# Shaping a nanobody against a bacterial GAF sensor protein

A phenylalanine sits between an alanine and a proline on the surface of this bacterial GAF sensor protein, at the start of a loop beside a short strand. The starting binder, a 123-residue nanobody, is modelled across this patch. Nothing here is measured: every structure and every effect on binding is a prediction.

Target sequence: MAEDLYIDNGSKEEKYRALLPQIKSLVSGEDDLIANLANVSAALKETFRFFWVGFYLAKGDELVLGPFQGPIACTRIRKGRGVCGTAWERKETLVVPDVDAFPGHIACSSLSRSEIVVPLKREDTVWGVLDIDSERTDSFDETDARFLEEIGFLL

Starting nanobody: QVQLVESGGGLVQAGGSLRLSCAASESTLSKFALGWFRQAPGPEREFVATIDWDDGSTYYRNSVKGRFTISRDNAKNTVYLQMNNMKPEDTAVYYCAALVPRPGGTMILTFYWGQGTQVTVSS

Folding the sequences together gives this model.
Amino acid sequence: MAEDLYIDNGSKEEKYRALLPQIKSLVSGEDDLIANLANVSAALKETFRFFWVGFYLAKGDELVLGPFQGPIACTRIRKGRGVCGTAWERKETLVVPDVDAFPGHIACSSLSRSEIVVPLKREDTVWGVLDIDSERTDSFDETDARFLEEIGFLL
Amino acid sequence: QVQLVESGGGLVQAGGSLRLSCAASESTLSKFALGWFRQAPGPEREFVATIDWDDGSTYYRNSVKGRFTISRDNAKNTVYLQMNNMKPEDTAVYYCAALVPRPGGTMILTFYWGQGTQVTVSS
């Protein structure tokens, strides 16, 4: 049975530290990848009220939209294109303070202003990305990157 | 640290042209992109144009497409903004900005800003 999510009232770091063991519990109790991605998207959305949070899954030379919370999004993104495609290609987390300045940005929503994308790895292979958008510039920092990489590692 | 120096601002009549320059005058870190933002009286800077430092691809705010052209001279670490058919709405302080990854295992992109140069378009 799913529990109610506990959300810390403190700093960003305190919210992540409270969230991480709850995510570990959720994904440990479920074998299905899509179910886990859906629950992690919901947990992140509820905790932080992100404008958009979700996953894209690598299929051939494209990222294909997976579970998410937020407005309608692009369904396919090519490797090397946009923030998601670049994070996939480089195999590194990207923290983008203003998406309008990002070369080749794919504007799935005109309301998105900043973005963090975390590649999801098994061994040396990226199987998807965790993508989070904010309506405000400069919303993501090193704390987000660190904890979101830990969350990605659980998947 | 990247230091950015803008030049070329001034007064121009509507329909006229002006060219801005932005030089990285000291240490040149690996740059992801260089570009221009502007701020009219009001709360926020708005994106104008950017150029990918790797492949030279250019990107523009819709309201300036066809009128403004961004270009670069890699040997001089300089980016230019050619502004043609200028309108009173283009009046703003124009800021050069560099999008630069921080060192480390995570690519955290950070803006470095110039001091700005005033552009005024009279009707």
């Amino acid at each position: 049975m799913a529990e109610d999510l506990y959300i810390d009232n403190g700093s960003k770091e305190e919210k992540y530290r409270a969230l991480l063991p709850q995510i570990k519990s959720l994904v440990s109790g479920e074998d299905d990848l899509i179910a886990n991605l859906a629950n992690v998207s919901a947990a992140l959305k509820e905790t932080f009220r992100f404008f958009w949070v979700g996953f894209y899954l690598a299929k051939g030379d494209e990222l294909v939209l997976g579970p998410f919370q937020g407005p309608i999004a692009c369904t396919r993104i090519r490797k090397g294109r946009g923030v998601c495609g670049t994070a996939w290609e480089r195999k590194e987390t990207l923290v983008v303070p203003d998406v309008d300045a990002f070369p080749g940005h794919i504007a799935c929503s005109s309301l998105s202003r900043s973005e963090i994308v975390v590649p999801l790895k098994r061994e040396d292979t990226v199987w998807g990305v965790l993508d989070i958008d904010s309506e405000r510039t400069d919303s993501f920092d090193e704390t987000d990157a660190r904890f979101l990489e830990e969350i990605g590692f659980l998947l | 640290q990247v230091q950015l120096v803008e030049s070329g601002g001034g007064l121009v009549q509507a329909g006229g042209s002006l060219r801005l320059s932005c030089a990285a005058s000291e240490s040149t870190l690996s740059k992801f992109a260089l570009g221009w933002f502007r701020q009219a009286p009001g709360p926020e800077r708005e994106f104008v144009a950017t150029i990918d430092w790797d492949d030279g691809s250019t990107y523009y705010r819709n309201s300036v497409k066809g009128r403004f052209t961004i270009s670069r001279d890699n040997a001089k670490n300089t980016v230019y903004l050619q502004m043609n058919n200028m309108k009173p709405e283009d009046t703003a302080v124009y800021y050069c900005a560099a999008l630069v990854p921080r060192p480390g295992g995570t690519m955290i992109l950070t803006f470095y800003w110039g001091q700005g140069t005033q552009v005024t378009v009279s009707s």

Numbering runs sequentially along each chain rather than following an antibody scheme. Each variant is built on the parent, the best design so far, and compared with it.

## Ile108Phe

The binder's Ile108, in CDR3, rests against Val95 on the target's strand and Glu142 on a helix. Predicted binding by the Ile108Phe variant trails that of the parent. No reliable pose emerges, but a rigid ring may fit between strand and helix less easily than compact isoleucine. Ile108 stays.

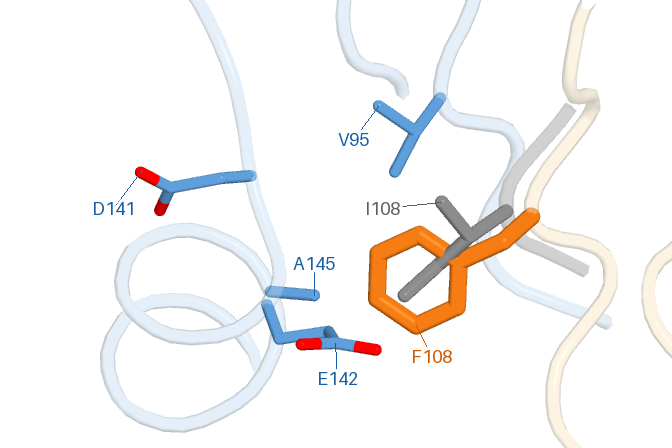
Ile108Phe near Val95 and Glu142, with the old side chain gray, the new one orange and target residues blue. Here and below, any dashes link polar atoms that lie close in one sampled model; the description keeps to bonds found in a majority of the models.

## Phe32Tyr

The binder's Phe32, in CDR1, lies against the target's Arg90, Phe102 and Pro103. Grafting Phe32Tyr onto the parent loosens its predicted grip. The placement is uncertain, so contacts cannot explain why an added hydroxyl costs something in this background. The parent is kept.

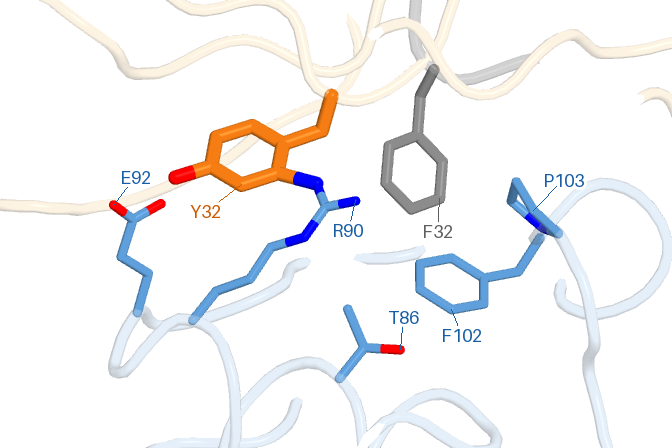
Phe32Tyr beside the target's Arg90, Phe102 and Pro103.

## Phe111Leu

The binder's Phe111, late in CDR3, touches the target's Pro97, Asp98 and Ala101. The Phe111Leu variant is predicted to bind much more strongly than the parent.

Leucine itself touches only Asp98. However, the binder's framework Phe37 gains the target's Asp100 and the binder's Leu99 gains Ala101, while binder Met107 loses target Arg90. A smaller, still hydrophobic side chain plausibly lets its neighbours settle closer. This variant becomes the parent.

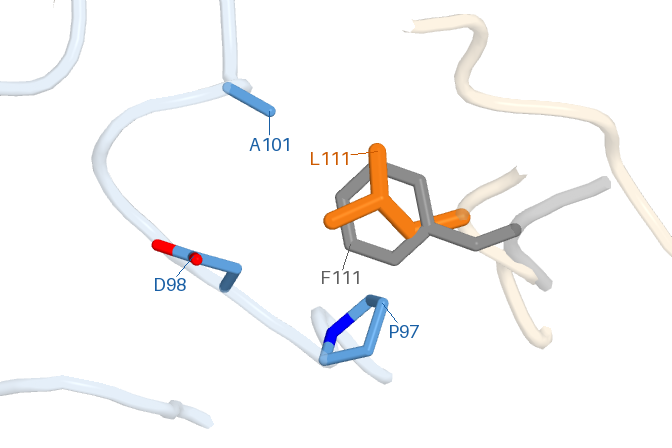
Phe111Leu with the target's Pro97, Asp98 and Ala101.

## Thr28Ser, Phe32Tyr and Leu109Phe

In the binder, Thr28 makes no lasting contact and Phe32 covers the target's Arg90, Phe102 and Pro103. Leu109, in CDR3, touches target Phe102 and forms a backbone hydrogen bond with Val95. With these substitutions, predicted affinity holds about steady.

Ser28 stays clear of the target, and Tyr32 gives up Arg90. Phe109 keeps its predecessor's interactions and spreads over the target's Leu94, Val96 and Pro97. Binder Met107 regains Arg90, while Leu99 loses Ala101. Gains and losses may cancel, and none of the substitutions is retained.

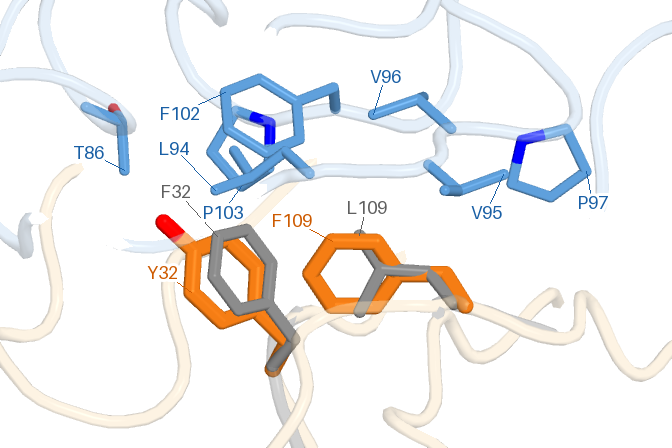
Leu109Phe and Phe32Tyr among the target's Leu94, Val96, Pro97, Phe102 and Pro103.

## Leu99Tyr

The binder's Leu99, early in CDR3, nestles against the target's Pro97, Ala101 and Phe102. Computed binding by the Leu99Tyr variant falls far behind the parent's. The model finds no convincing pose; this nonpolar niche probably lacks room for a large ring with a polar tip. Leu99 stays.

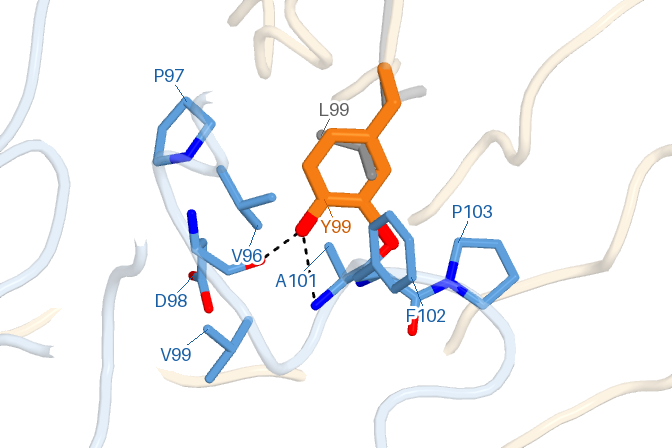
Leu99Tyr beside the target's Pro97, Ala101 and Phe102.

## Phe32Gln, Asp52Glu and Arg102Gly

The binder's Phe32 contacts the target's Arg90, Phe102 and Pro103, and Asp52, in CDR2, also meets Pro103. The binder's Arg102, in CDR3, forms a salt bridge with target Glu142. Introducing these substitutions weakens the expected hold on the target.

Glu52 still reaches Pro103, but Gln32 and Gly102 make no steady contact. Binder Phe47 loses target Asp100, although Met107 recovers Arg90. Losing the aromatic packing or the salt bridge could account for the drop; the variant cannot separate them. The parent stands.

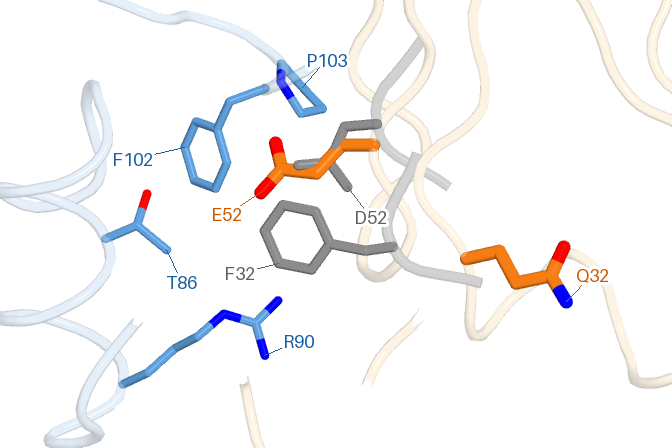
Phe32Gln and Asp52Glu near the target's Arg90, Phe102 and Pro103.

## Leu99Asp, Arg102Ser and Leu111Met

The binder's Leu99 fills the niche at target Pro97, Ala101 and Phe102, its Arg102 pairs with Glu142, and its Leu111 touches Asp98. The variant is predicted to bind far less strongly than the parent and is dropped. No dependable pose results. A carboxylate in a nonpolar niche and a missing salt bridge are both plausible costs, though neither is isolated.

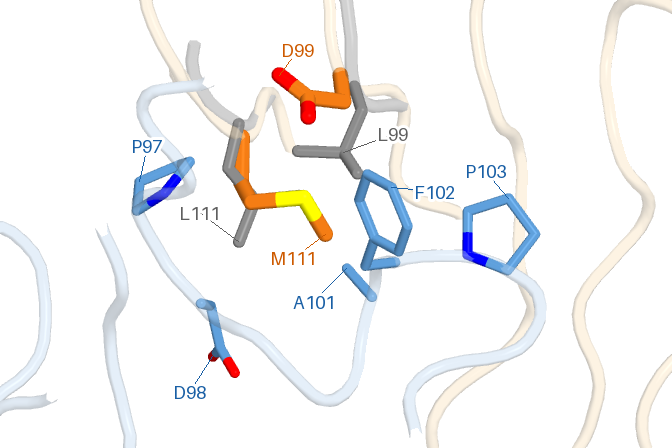
Leu99Asp and Leu111Met laid onto the earlier design's pose, near the target's Pro97, Asp98, Ala101 and Phe102.

## Phe32Tyr, Tyr59Asp and Leu111Gln

The binder's Phe32 sits against target Arg90, Phe102 and Pro103, Tyr59 in CDR2 covers Pro103 and Gly104, and Leu111 meets Asp98. With these substitutions, modelled affinity falls sharply, and the parent is kept. The complex cannot be placed with confidence. Trading a ring and a leucine for polar groups may remove useful packing, but blame cannot be apportioned.

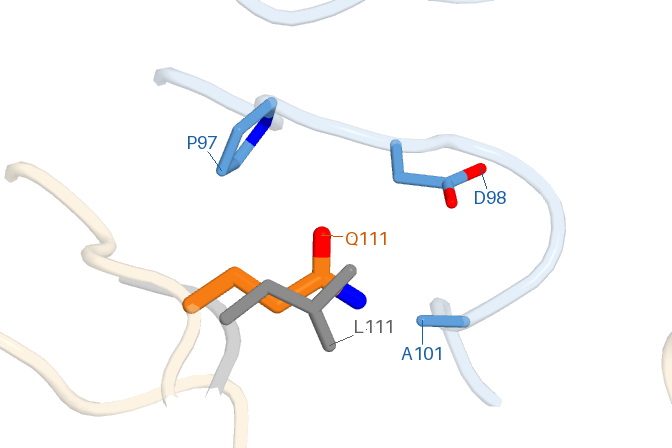
Leu111Gln with the target's Pro97, Asp98 and Ala101.

## Leu111Asn

The binder's Leu111 leans on the target's Asp98. Predicted binding by the Leu111Asn variant lags far behind that of the parent, and no trustworthy pose appears. Asparagine is close to leucine in shape but polar, which suggests that this position needs hydrophobic character even beside an acidic residue. Leu111 stays.

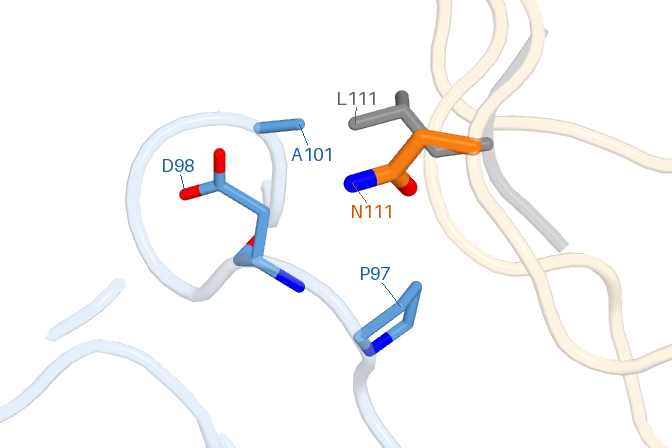
Leu111Asn laid onto the earlier design's pose, by the target's Pro97, Asp98 and Ala101.

## Phe32Leu, Leu99Phe and Leu111His

The binder's Phe32 touches target Arg90, Phe102 and Pro103, while Leu99 and Leu111 together cover Pro97, Asp98, Ala101 and Phe102. Grafting these substitutions onto the parent greatly loosens its predicted grip, so they are discarded. The pose is unresolved. Crowding by rings at binder positions 99 and 111 would agree with the earlier single substitutions, although Leu32 may also contribute.

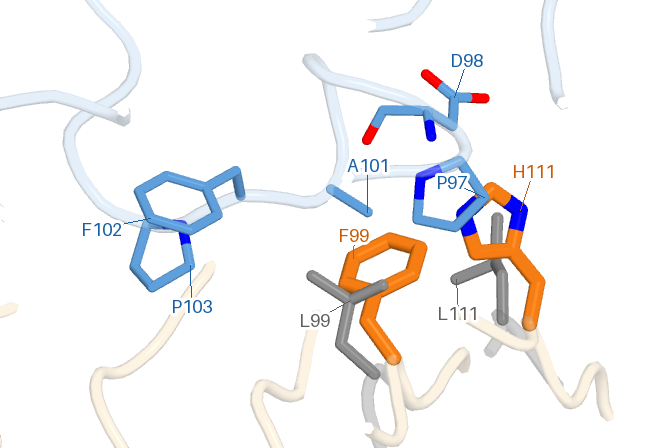
Leu111His and Leu99Phe laid onto the earlier design's pose, near the target's Pro97, Asp98, Ala101 and Phe102.

## Tyr59Val

The binder's Tyr59 lies over the target's Pro103 and Gly104. The Tyr59Val variant is expected to bind much less strongly than the parent. Valine keeps Pro103 but misses Gly104, and the binder's framework Phe47 loses target Asp100. A broad, flat ring likely covers this proline and the exposed glycine backbone as a short branched side chain cannot. Tyr59 stays.

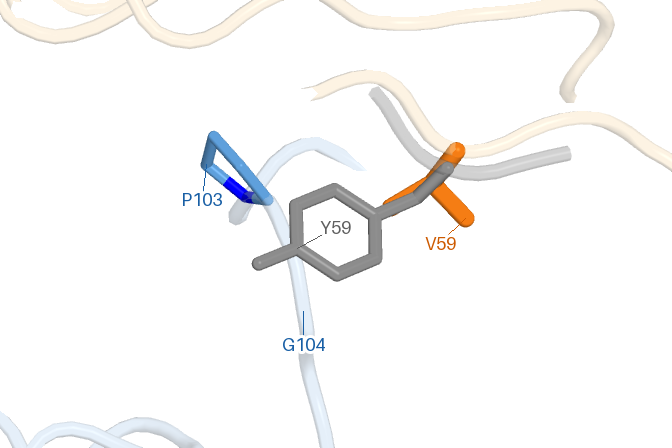
Tyr59Val against the target's Pro103 and Gly104.

## Met107Asn, Leu109Met and Thr110Phe

In the binder's CDR3, Met107 rests on target Leu94 and makes backbone hydrogen bonds with Thr93 and Val95. Leu109 also bonds to Val95 and touches Phe102, while Thr110 only grazes Pro97. After these substitutions, computed affinity drops steeply, and the parent remains. No credible pose is found. Together the changes may unsettle the pairing of CDR3 with the target's strand, whose backbone bonds need well-fitting side chains around them.

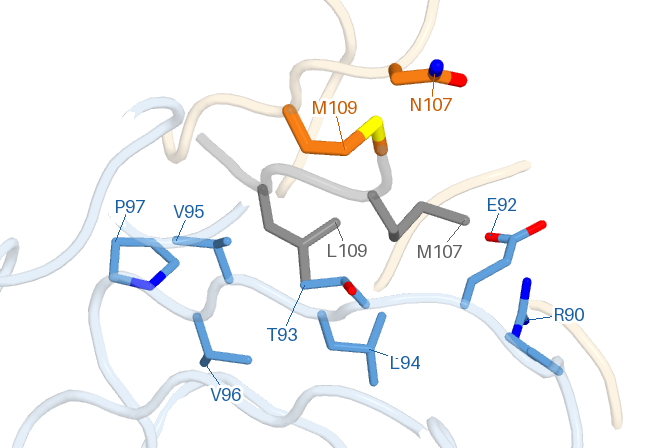
Leu109Met and Met107Asn laid onto the earlier design's pose, along the target's Thr93, Leu94, Val95 and Pro97.

## Phe32Tyr, Asp52Arg and Leu109Phe

The binder's Phe32 meets target Arg90, Phe102 and Pro103, Asp52 touches Pro103, and Leu109 contacts Phe102 while bonding to the Val95 backbone. Predicted binding by this variant surpasses that of the parent, and all three substitutions are carried forward.

Tyr32 keeps the target's Phe102 and Pro103, Phe109 again adds Leu94, Val96 and Pro97, and binder Met107 regains Arg90. Arg52 lies on Pro103, close to the like charge of target Arg90. The earlier variant with Tyr32 and Phe109 only matched the same parent, which points toward Arg52, though that variant also carried Ser28. The contacts do not explain why arginine would help here.

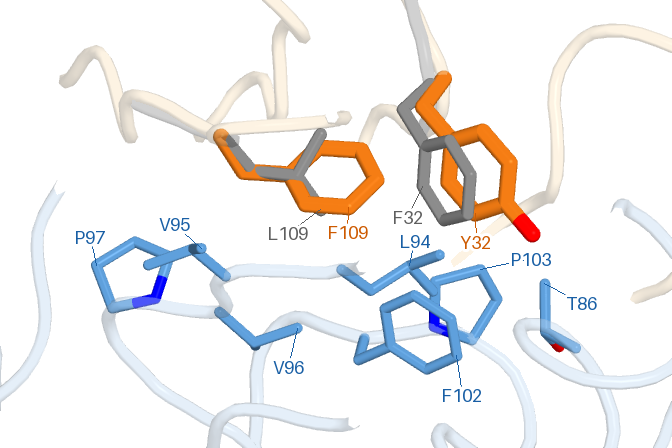
Leu109Phe and Phe32Tyr with the target's Leu94, Val96, Pro97, Phe102 and Pro103.

## Arg52Ile

The binder's Arg52 touches the target's Pro103 and approaches Arg90. Placing Arg52Ile on the parent slackens its modelled grip. Isoleucine keeps Pro103 and removes the like-charge pairing, yet binder Phe47 loses target Asp100. Any repulsion is apparently outweighed, perhaps because a long, flexible side chain fits better than a branched one. Arg52 stays.

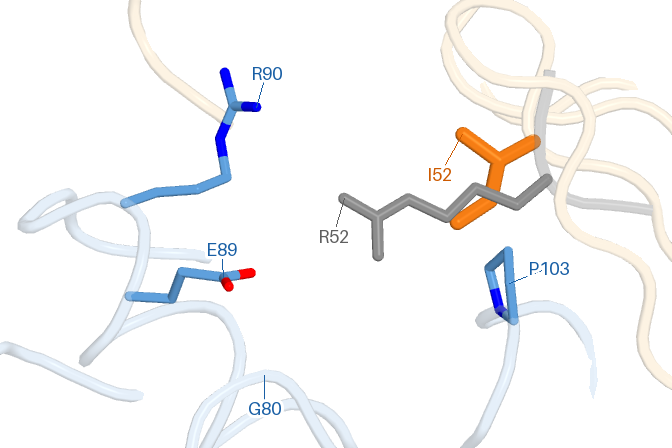
Arg52Ile near the target's Glu89, Arg90 and Pro103.

## Phe109Arg

The binder's Phe109 spans the target's Leu94, Val96, Pro97 and Phe102, with its backbone bonded to Val95. The Phe109Arg variant is predicted to bind far more weakly than the parent. It has no well-defined pose, but burying a charge in this hydrophobic patch is probably costly. Phe109 stays.

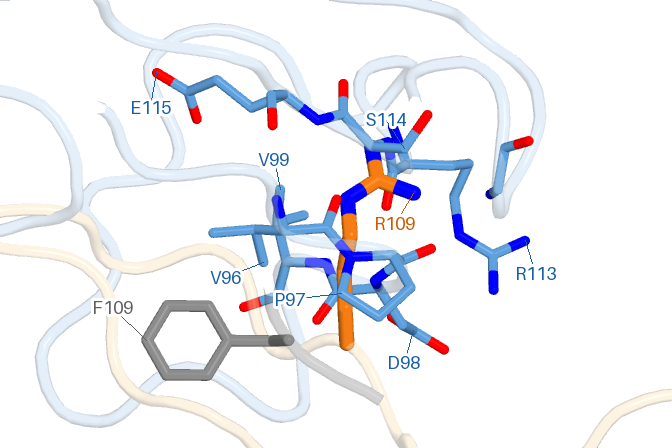
Phe109Arg laid onto the earlier design's pose, near the target's Val96, Pro97, Asp98 and Arg113.

## The resulting design

The best design carries Phe32Tyr, Asp52Arg, Leu109Phe and Phe111Leu. It has a confidently modelled interface and is predicted to bind far better than the starting nanobody.

Final nanobody: QVQLVESGGGLVQAGGSLRLSCAASESTLSKYALGWFRQAPGPEREFVATIRWDDGSTYYRNSVKGRFTISRDNAKNTVYLQMNNMKPEDTAVYYCAALVPRPGGTMIFTLYWGQGTQVTVSS

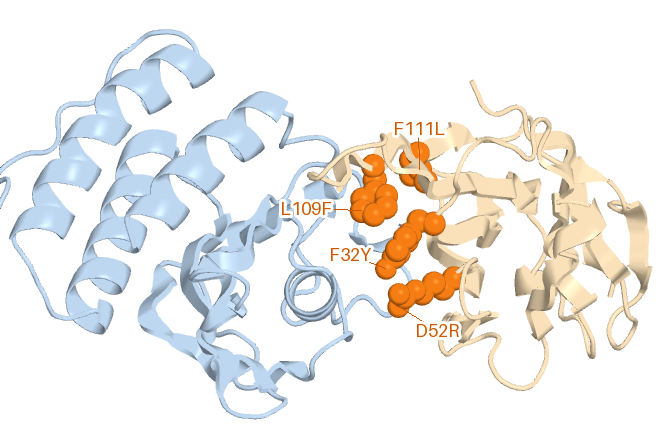
The final complex, with the target pale blue, the binder pale orange and side chains that differ from the start as orange spheres.

## What this target wants

The predictions favor a CDR3 that pairs with the target's Thr93 and Val95 through the backbones of binder residues 107 and 109. The preferred design has methionine at 107, isoleucine rather than phenylalanine at 108, and a hydrophobic residue at 109, where phenylalanine covers more surface but is never tested alone. Binder Thr106 and Arg102 add polar links to the target's Glu149 and Glu142.

Around the target's Pro97 to Phe102, the predictions favor leucine at binder positions 99 and 111, backed by framework Phe37 and Phe47. Over target Phe102, Pro103 and Gly104, they favor rings at binder positions 32 and 59, with arginine preferred to isoleucine at 52. Tyrosine at 32 fares worse alone and is tolerated alongside Phe109.

The binder changes to avoid, by these predictions, are rings at 99, 108 or 111, polar residues at 111, a charge at 109 and probably at 99, and a short side chain at 59.